Designing a minibinder against BTBD19

The target is human BTB/POZ domain-containing protein 19 (BTBD19): MEPLGLVVHGKAEPFSAALRSLVNNPRYSDVCFVVGQERQEVFAHRCLLACRCNFFQRLLGTEPGPGVPSPVVLSTVPTEAFLAVLEFLYTNSVKLYRHSVLEVLTAAVEYGLEELRELCLQFVVKVLDVDLVCEALQVAVTFGLGQLQERCVAFIEAHSQEALRTRGFLELSAAALLPLLRSDKLCVDEAELVRAARSWARVGAAVLERPVAEVAAPVVKELRLALLAPAELSALEEQNRQEPLIPVEQIVEAWKCHALRRGDEARGAPCRRRRGTLPREHHRFLDLSFK

The starting binder is: SKTVIIRIYAWRHSPEEIIRKAWEEAREYAEEGYEVFIIIYGGTEEELRRILEALKELLEKAGLKVRVEVEDGYIWIIARE

This is the structural model for those sequences.
């Protein structure tokens, strides 16, 4: 016969406050992290980390080594984000801020902290704005966060011109840029989109130490060149001679669409005008694609 | 023992640059006695496979014991003496 018992609970806030006082506290600590590019020391407690997080259980092992604790270097995570992770591990709660939530989210995914990941995702969606959305999209694509990706794409579709002018846009991977360029809902004139793609490719070329054309190759087919006016196509050809971005064959296909005065539905790159953009006079030659 | 975690975002580098940067940093820390963890995010499965093969070969030639763990969307490479 199992005796009857009652579970009783103490006050949660004093318990949480006591554990919070141990975050980055050398008292009783048995591991030191060296965090970020500034190599900031952060003190922690192996038992709390290992019992709350399989990543740290694996990283730290079950017993500390003899002698002075050896440092654990976390060279790329920002100190603020790491401290937020520690606070969550110690107290099951954390204050999230717009400026750091994407790094906390990244750490949560890396460390396998599913609940913190979900809490960060909810917060990102609530604080999403033009200046954050592209970086959030990149994180979503990197980690396969489908719901966040959909929310970011929808936000960019609603704020297209502003989003394309941000630093975050210029820093997108090709994989993150592709969903934007494929979208019929991207409310940007195609000539402006070509200019944005060139700017994006230039930044990628400098970072990757590769030619602009090579950086742009994965995405340029999504540009709808038939939507460009003949003068704009001519200007693009001149720019392409000076700084190659788009294969000549793709420009030739756009000229064929204009010369034949209709879209090439059998072979065509998309000729559909992006939803929400104003129709232009030369689009009338592409009538099968717009109706 | 000393531990370092090196994170690399594949969309910011070519596969060749990832291999070079990861190898140089890992070697430097390993020479100082660190157990090295390399985490590479992003990239296609084929790109990650090629990076893994090259880094494992380089690290093993340097006398390091290498263990590789593949997660959904990224590689976790562990190297130690």
């Amino acid at each position: 016969m199992e005796p009857l018992g009652l579970v009783v609970h103490g006050k949660a806030e004093p318990f949480s406050a006591a554990l919070r006082s141990l975050v980055n506290n050398p008292r009783y600590s048995d591991v030191c992290f060296v965090v970020g590019q500034e190599r900031q020391e952060v003190f922690a407690h192996r038992c709390l980390l290992a019992c709350r997080c399989n990543f740290f259980q694996r990283l730290l092992g079950t017993e500390p080594g003899p002698g002075v604790p050896s440092p654990v270097v976390l060279s790329t995570v920002p100190t603020e984000a790491f401290l937020a992770v520690l606070e969550f591990l110690y107290t099951n709660s954390v204050k999230l801020y717009r400026h750091s939530v994407l790094e906390v989210l990244t750490a949560a995914v890396e460390y396998g902290l599913e609940e913190l990941r979900e809490l960060c995702l909810q917060f990102v969606v609530k604080v999403l704005d033009v200046d954050l959305v592209c970086e959030a999209l990149q994180v979503a694509v990197t980690f396969g966060l489908g719901q966040l990706q959909e929310r970011c794409v929808a936000f960019i579709e609603a704020h297209s011109q502003e989003a394309l002018r941000t630093r975050g846009f210029l820093e997108l991977s090709a994989a993150a840029l592709l969903p934007l360029l494929r979208s019929d809902k991207l409310c940007v004139d195609e000539a402006e989109l070509v200019r944005a793609a060139r700017s994006w490719a230039r930044v990628g070329a400098a970072v990757l130490e590769r030619p602009v054309a090579e950086v742009a190759a994965p995405v340029v087919k999504e540009l709808r060149l038939a939507l460009l006016a003949p003068a704009e196509l001519s200007a693009l050809e001149e720019q392409n001679r000076q700084e190659p971005l788009i294969p000549v064959e793709q420009i030739v296909e756009a000229w064929k669409c204009h010369a034949l005065r209709r879209g090439d539905e059998a072979r065509g790159a998309p000729c559909r005008r992006r939803r929400g953009t104003l129709p232009r006079e030369h689009h009338r030659f592409l009538d099968l694609s717009f109706k | 023992s000393k531990t370092v975690i090196i994170r690399i975002y594949a969309w910011r580098h070519s596969p060749e640059e990832i291999i070079r940067k990861a190898w140089e940093e890992a070697r430097e820390y390993a020479e100082e006695g660190y157990e090295v963890f390399i985490i590479i995010y992003g990239g296609t499965e084929e790109e990650l496979r090629r990076i893994l093969e090259a880094l494992k070969e380089l690290l093993e030639k340097a006398g390091l014991k290498v263990r590789v763990e593949v997660e959904d969307g990224y590689i976790w490479i562990i190297a130690r003496e």

Every structure and outcome here comes from a computer prediction, with nothing measured in the laboratory.

Problem: The starting binder has no reliable placement on the target, so its contacts are unknown. If we introduce I5M and Y9F (strand 1), K21Y (helix 1), I39L (strand 2) and I78E (strand 4), should we expect improvement?

Solution: Yes, improvement is expected, and this becomes the running best. M5 rests against target F55 and L74 and pairs its backbone with V73 and S75, while binder E78 forms a salt bridge with target R58. These contacts may settle the binder, though no substitution can be credited alone.

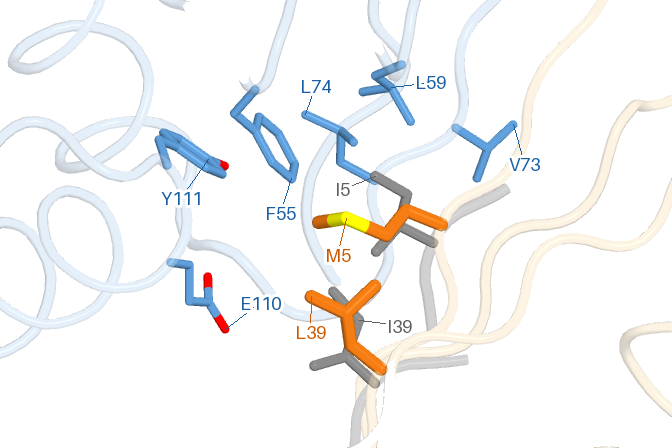
I5M and I39L near target F55, L74 and E110, with old side chains gray, new ones orange and target residues blue. These views use one predicted model apiece and draw its polar contacts as dashes; the text goes by what most predictions agree on, which may be fewer bonds.

Problem: Binder T3 touches target L59 and V72, M5 touches F55 and L74, and F37 in strand 2 touches L59. Suppose someone swaps in T3I, M5F and F37W. Is that an upgrade?

Solution: Yes, a large predicted upgrade, and all three are kept. I3 and F5 keep much the same partners, while W37 spreads across target F55, R58 and L59. Together they probably cover this largely hydrophobic patch more fully.

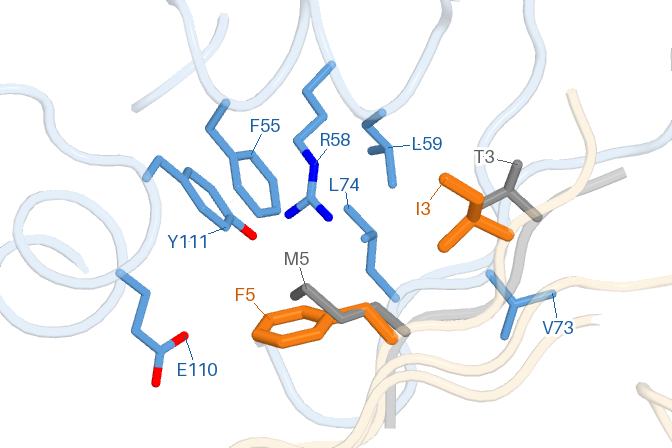
M5F and T3I near target F55, L59, V73 and L74.

Problem: Binder F9 contacts target F143, and Y29 in helix 1 touches target V73 and hydrogen-bonds to target R39. True or false: with F9W and Y29W, predicted binding falls below the running best.

Solution: False; it is about equal, and neither is kept. W9 adds target T106 and T142, while W29 trades the hydrogen bond for packing.

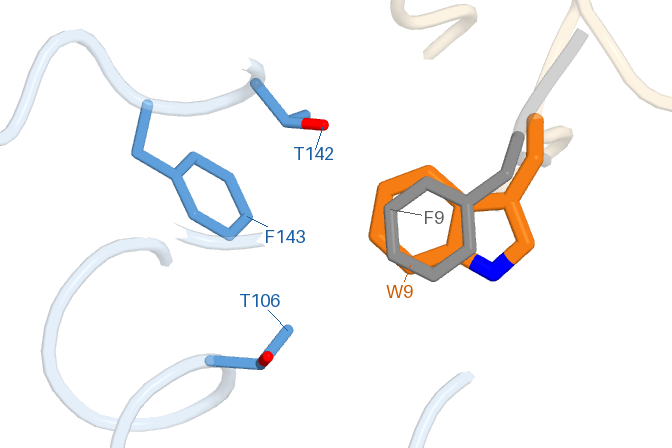
F9W beside target T106, T142 and F143.

Problem: Binder E17 in helix 1 sits near the like-charged target E209, and L39 has no lasting contact. How would E17R and L39F change the interaction?

Solution: Little change is predicted, so the running best stands. R17 forms a salt bridge with target E209, and F39 finds no partner. Fixing the charge mismatch is apparently insufficient in this pairing.

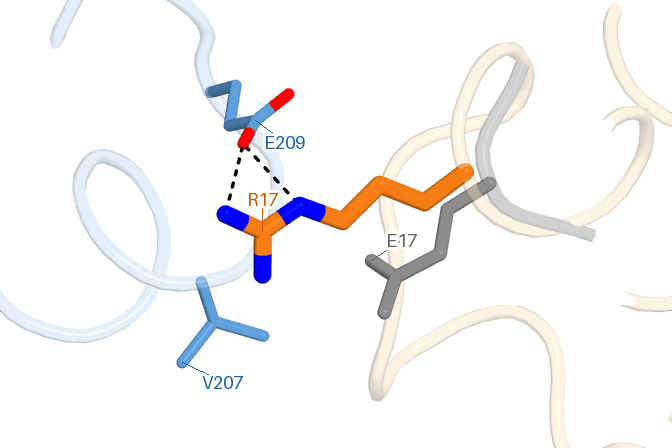
E17R beside target V207 and E209.

Problem: Binder F9 lies against target F143. Would a design with F9W alone outcompete the running best?

Solution: Plausibly not; they are modelled as evenly matched, and F9 stays. The larger ring again reaches target T106 and T142, showing that extra contact need not bring a gain.

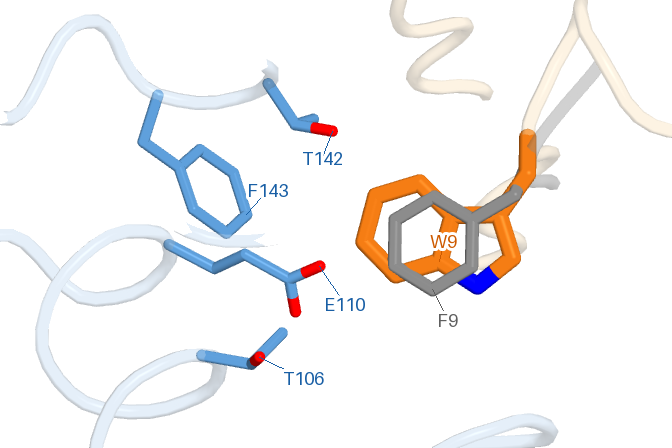
F9W with target T106, E110, T142 and F143.

Problem: Binder F5 meets target F55 and L74. Should I worry about what F5I does to binding?

Solution: No, it is predicted to leave binding alone, though it is not adopted. I5 keeps those partners and the backbone hydrogen bonds and adds target L59, suggesting that a ring is optional here.

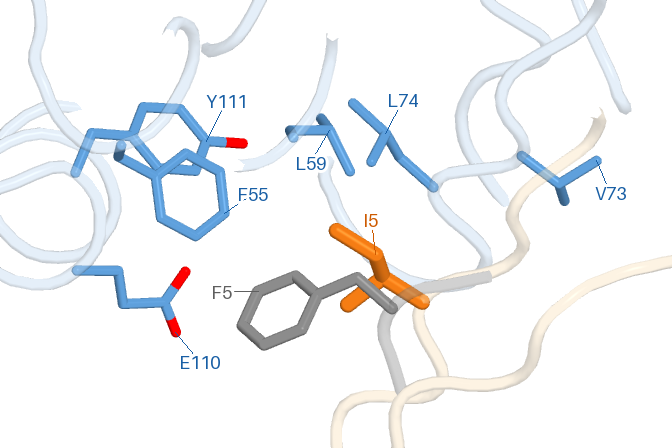
F5I among target F55, L59, V73 and L74.

Problem: Binder E17 still faces target E209, and L39 still lacks a partner. Should we expect E17R with L39R to improve the binder?

Solution: Yes, improvement is expected, and both carry forward. R17 pairs with target E209, and binder R39 hydrogen-bonds to the backbone of target E110. Since E17R with L39F makes no difference, arginine at 39 looks decisive, probably because its long side chain can donate that bond.

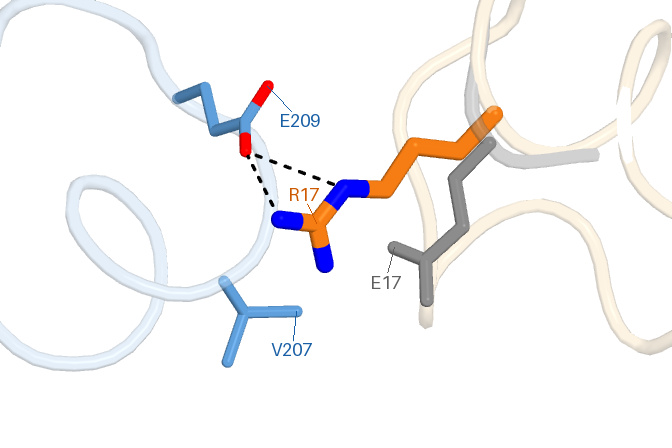
E17R near target V207 and E209.

Problem: The binder's terminal S1 grazes target S70, and W37 covers target F55, R58 and L59. Y41 in strand 2 lies against target E110, T142 and F143, hydrogen-bonding to E110. Would swapping in S1N, W37Y and Y41M be an upgrade?

Solution: No, it is a large predicted downgrade and is discarded. N1 gains a backbone hydrogen bond to target S70, but Y37 retains only L59 and M41 only F143. Lost aromatic coverage and the missing Y41 hydroxyl are likely causes, in unknown shares.

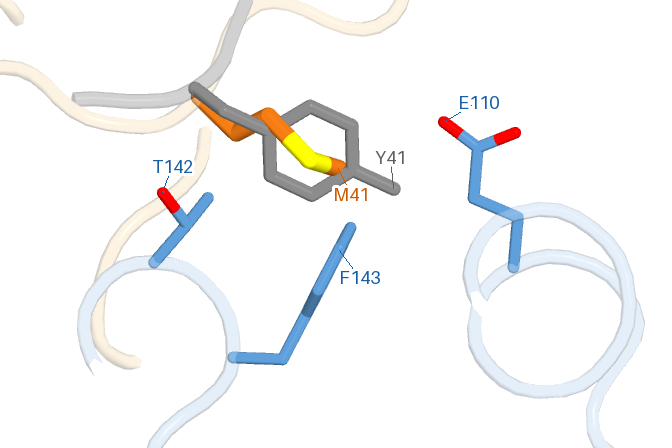
Y41M beside target E110, T142 and F143.

Problem: Binder F9 now skims target T106, T142 and F143, Y21 has no regular partner, and binder R39 bonds to target E110. True or false: with F9Y, Y21K and R39F, predicted binding falls below the running best.

Solution: True, by a wide margin, so none is kept. Y9 brushes only target T106, while K21 and F39 make no lasting contact. Losing the arginine's hydrogen bond probably contributes, and the new hydroxyl at 9 may fit poorly.

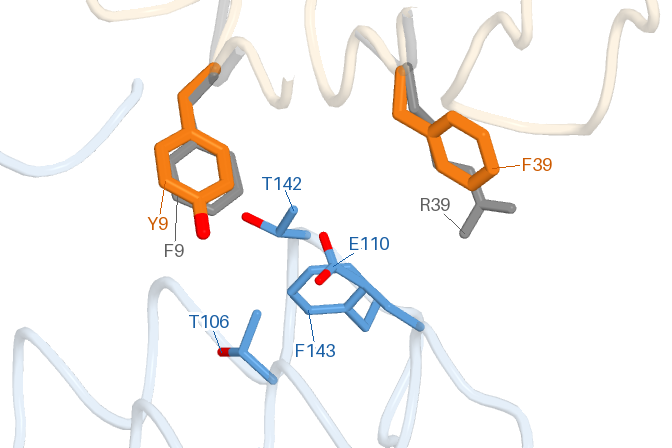
F9Y and R39F near target T106, E110, T142 and F143.

Problem: Binder R39 bonds to the target's E110 backbone, while V70 and E71 in strand 3 have no stable contacts. How would R39W, V70I and E71K change the interaction?

Solution: They are predicted to weaken it and are dropped. W39 leans on target F55 and E110, but that packing may not replace the lost hydrogen bond.

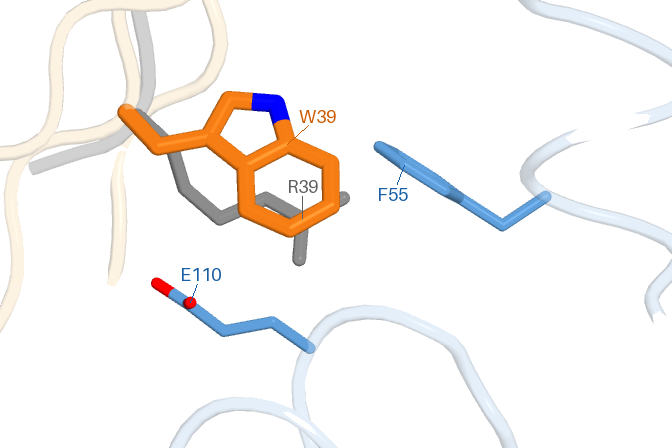
R39W beside target F55 and E110.

Problem: Binder loop residue R12 grazes target V207 and L208, E46 in helix 2 has no partner, and W76 in strand 4 grazes target F55 and R58. Would a design with R12K, E46D and W76Y outcompete the running best?

Solution: Plausibly yes; a slight predicted edge makes it the running best. K12 only brushes target V207 and D46 stays free, so the new hydrogen bond from Y76 to target R58 is a possible explanation.

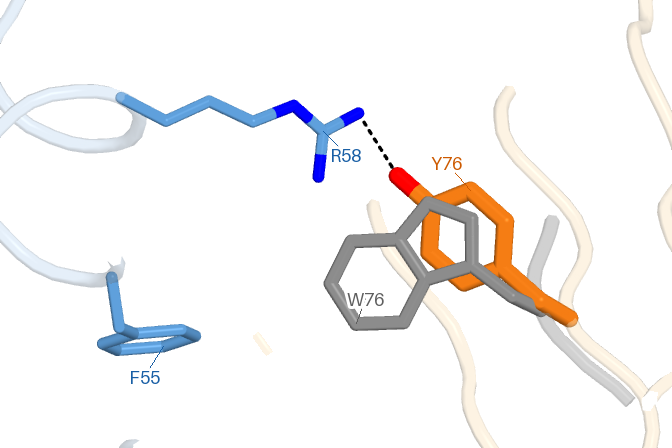
W76Y beside target F55 and R58.

Problem: Binder loop residue H13 lightly touches target V207 and L208, and Y76 bonds to target R58. Should H13Y and Y76E worry me?

Solution: No, computed binding hardly moves, and neither is adopted. Y13 skims target L208, and E76 forms a salt bridge with target R58. Any benefit may be offset by binder F5 losing its backbone bonds to target S75.

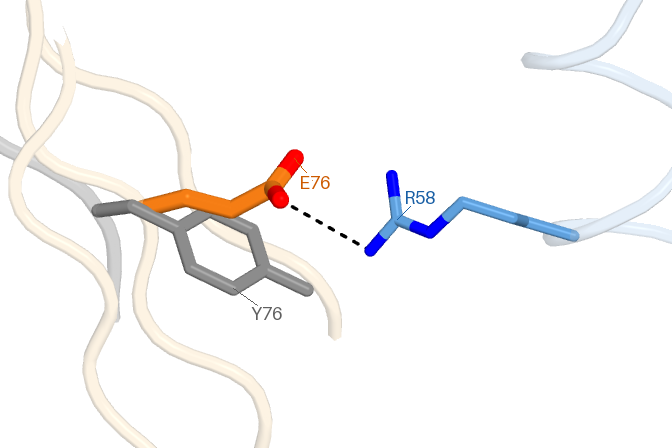
Y76E beside target R58.

Problem: Binder K2 in strand 1 grazes target P71, F9 skims target T106, T142 and F143, and Y74 in strand 4 lacks a partner. If we introduce K2E, F9W and Y74T, should we expect improvement?

Solution: No, expect no meaningful change; the running best stands. E2 meets target S70 and W9 meets T106 and F143, but binder R7 loses contacts with target T76 and E110, perhaps cancelling the gains.

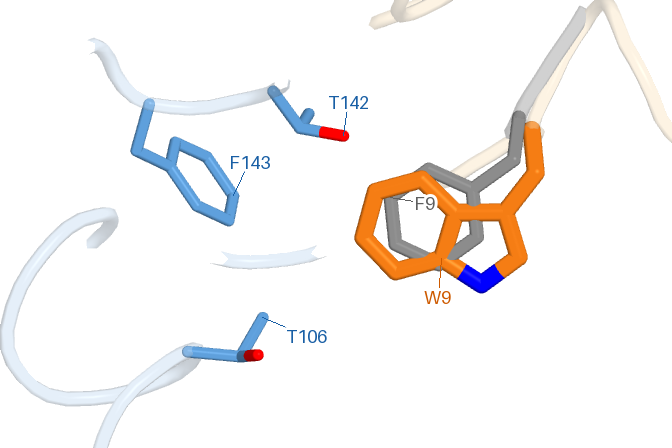
F9W near target T106, T142 and F143.

Problem: Binder F9 has the same light contacts, while E47 in helix 2 and E71 have none that persist. Suppose someone swaps in F9W, E47M and E71K. Is that an upgrade?

Solution: Yes, a slight predicted upgrade, and all three carry forward. W9 settles against target T106, T142 and F143, while M47 and K71 stay free. Given the earlier tie for F9W alone, the contacts do not explain the gain.

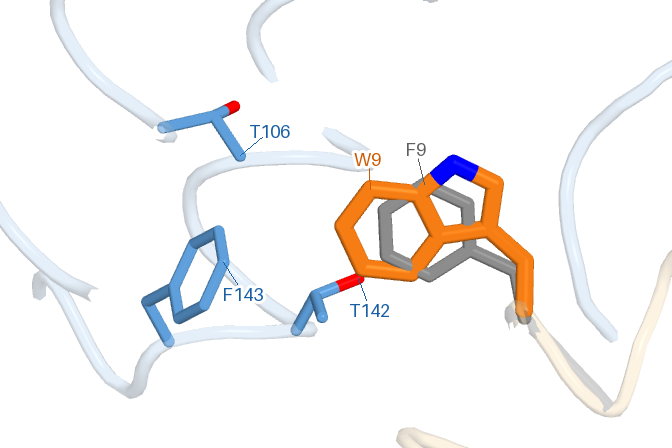
F9W alongside target T106, T142 and F143.

Problem: Binder R20 in helix 1 and E45 in helix 2 make no consistent target contact. How would R20A and E45P change the interaction?

Solution: The prediction is essentially unchanged, and neither is kept. The new residues also stay off the interface, which probably explains the tolerance.

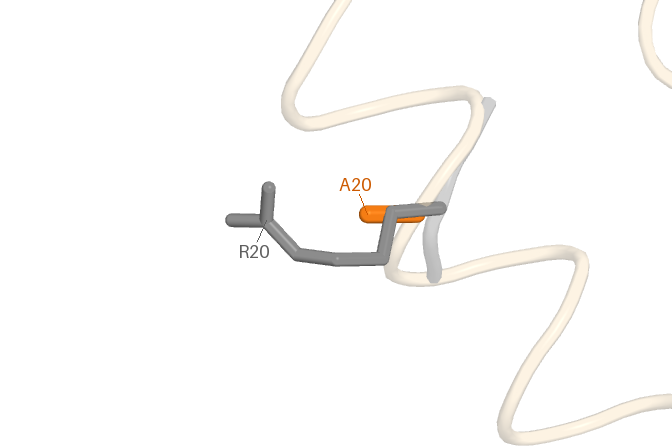
R20A, with no target residue close enough to draw.

Problem: Binder F5 touches target F55, L74 and E110, and its backbone pairs with V73 and S75. How would F5S change the interaction?

Solution: Little change is expected, and F5 stays. Serine loses the packing but keeps the backbone hydrogen bonds, suggesting that strand pairing matters more than the side chain here.

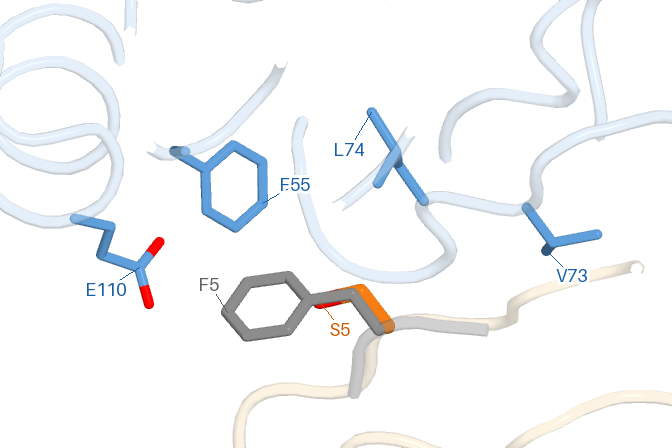
F5S near target F55, V73, L74 and E110.

The best design overall is the one that adds F9W, E47M and E71K. It has a confidently modelled interface and is predicted to bind far better than the start: SKIVFIRIWAWKHSPERIIRYAWEEAREYAEEGYEVWIRIYGGTEDMLRRILEALKELLEKAGLKVRVEVKDGYIYIEARE

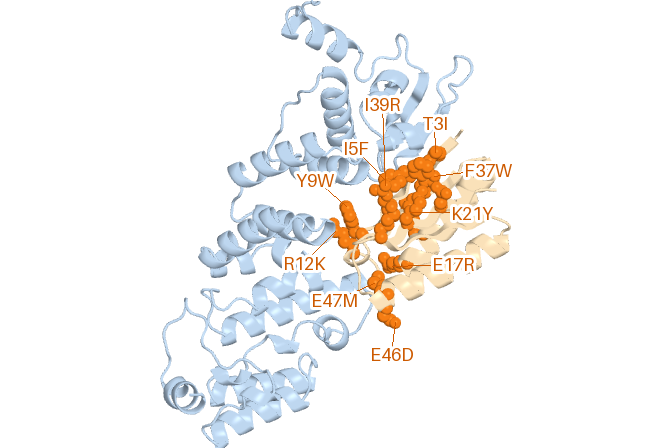
The final complex, with the target pale blue, the binder pale orange and side chains that differ from the start as orange spheres.

The predictions favor a binder whose first strand pairs with target V73 and S75 through positions 3 and 5, with isoleucine at 3 and considerable freedom at 5. They favor broad aromatic side chains on strand 2: W37 over target R58 and L59, and Y41 against target E110, T142 and F143. Binder position 9 accepts phenylalanine or tryptophan.

Among polar contacts, they favor arginine at binder position 39 for the target's E110 backbone. The best design also offers Y76 and E78 to target R58, and R17 to target E209, though none of these is tested alone. The substitutions to avoid, judging from designs with several at once, are aromatic replacements for binder R39 and smaller side chains at 37 and 41 together.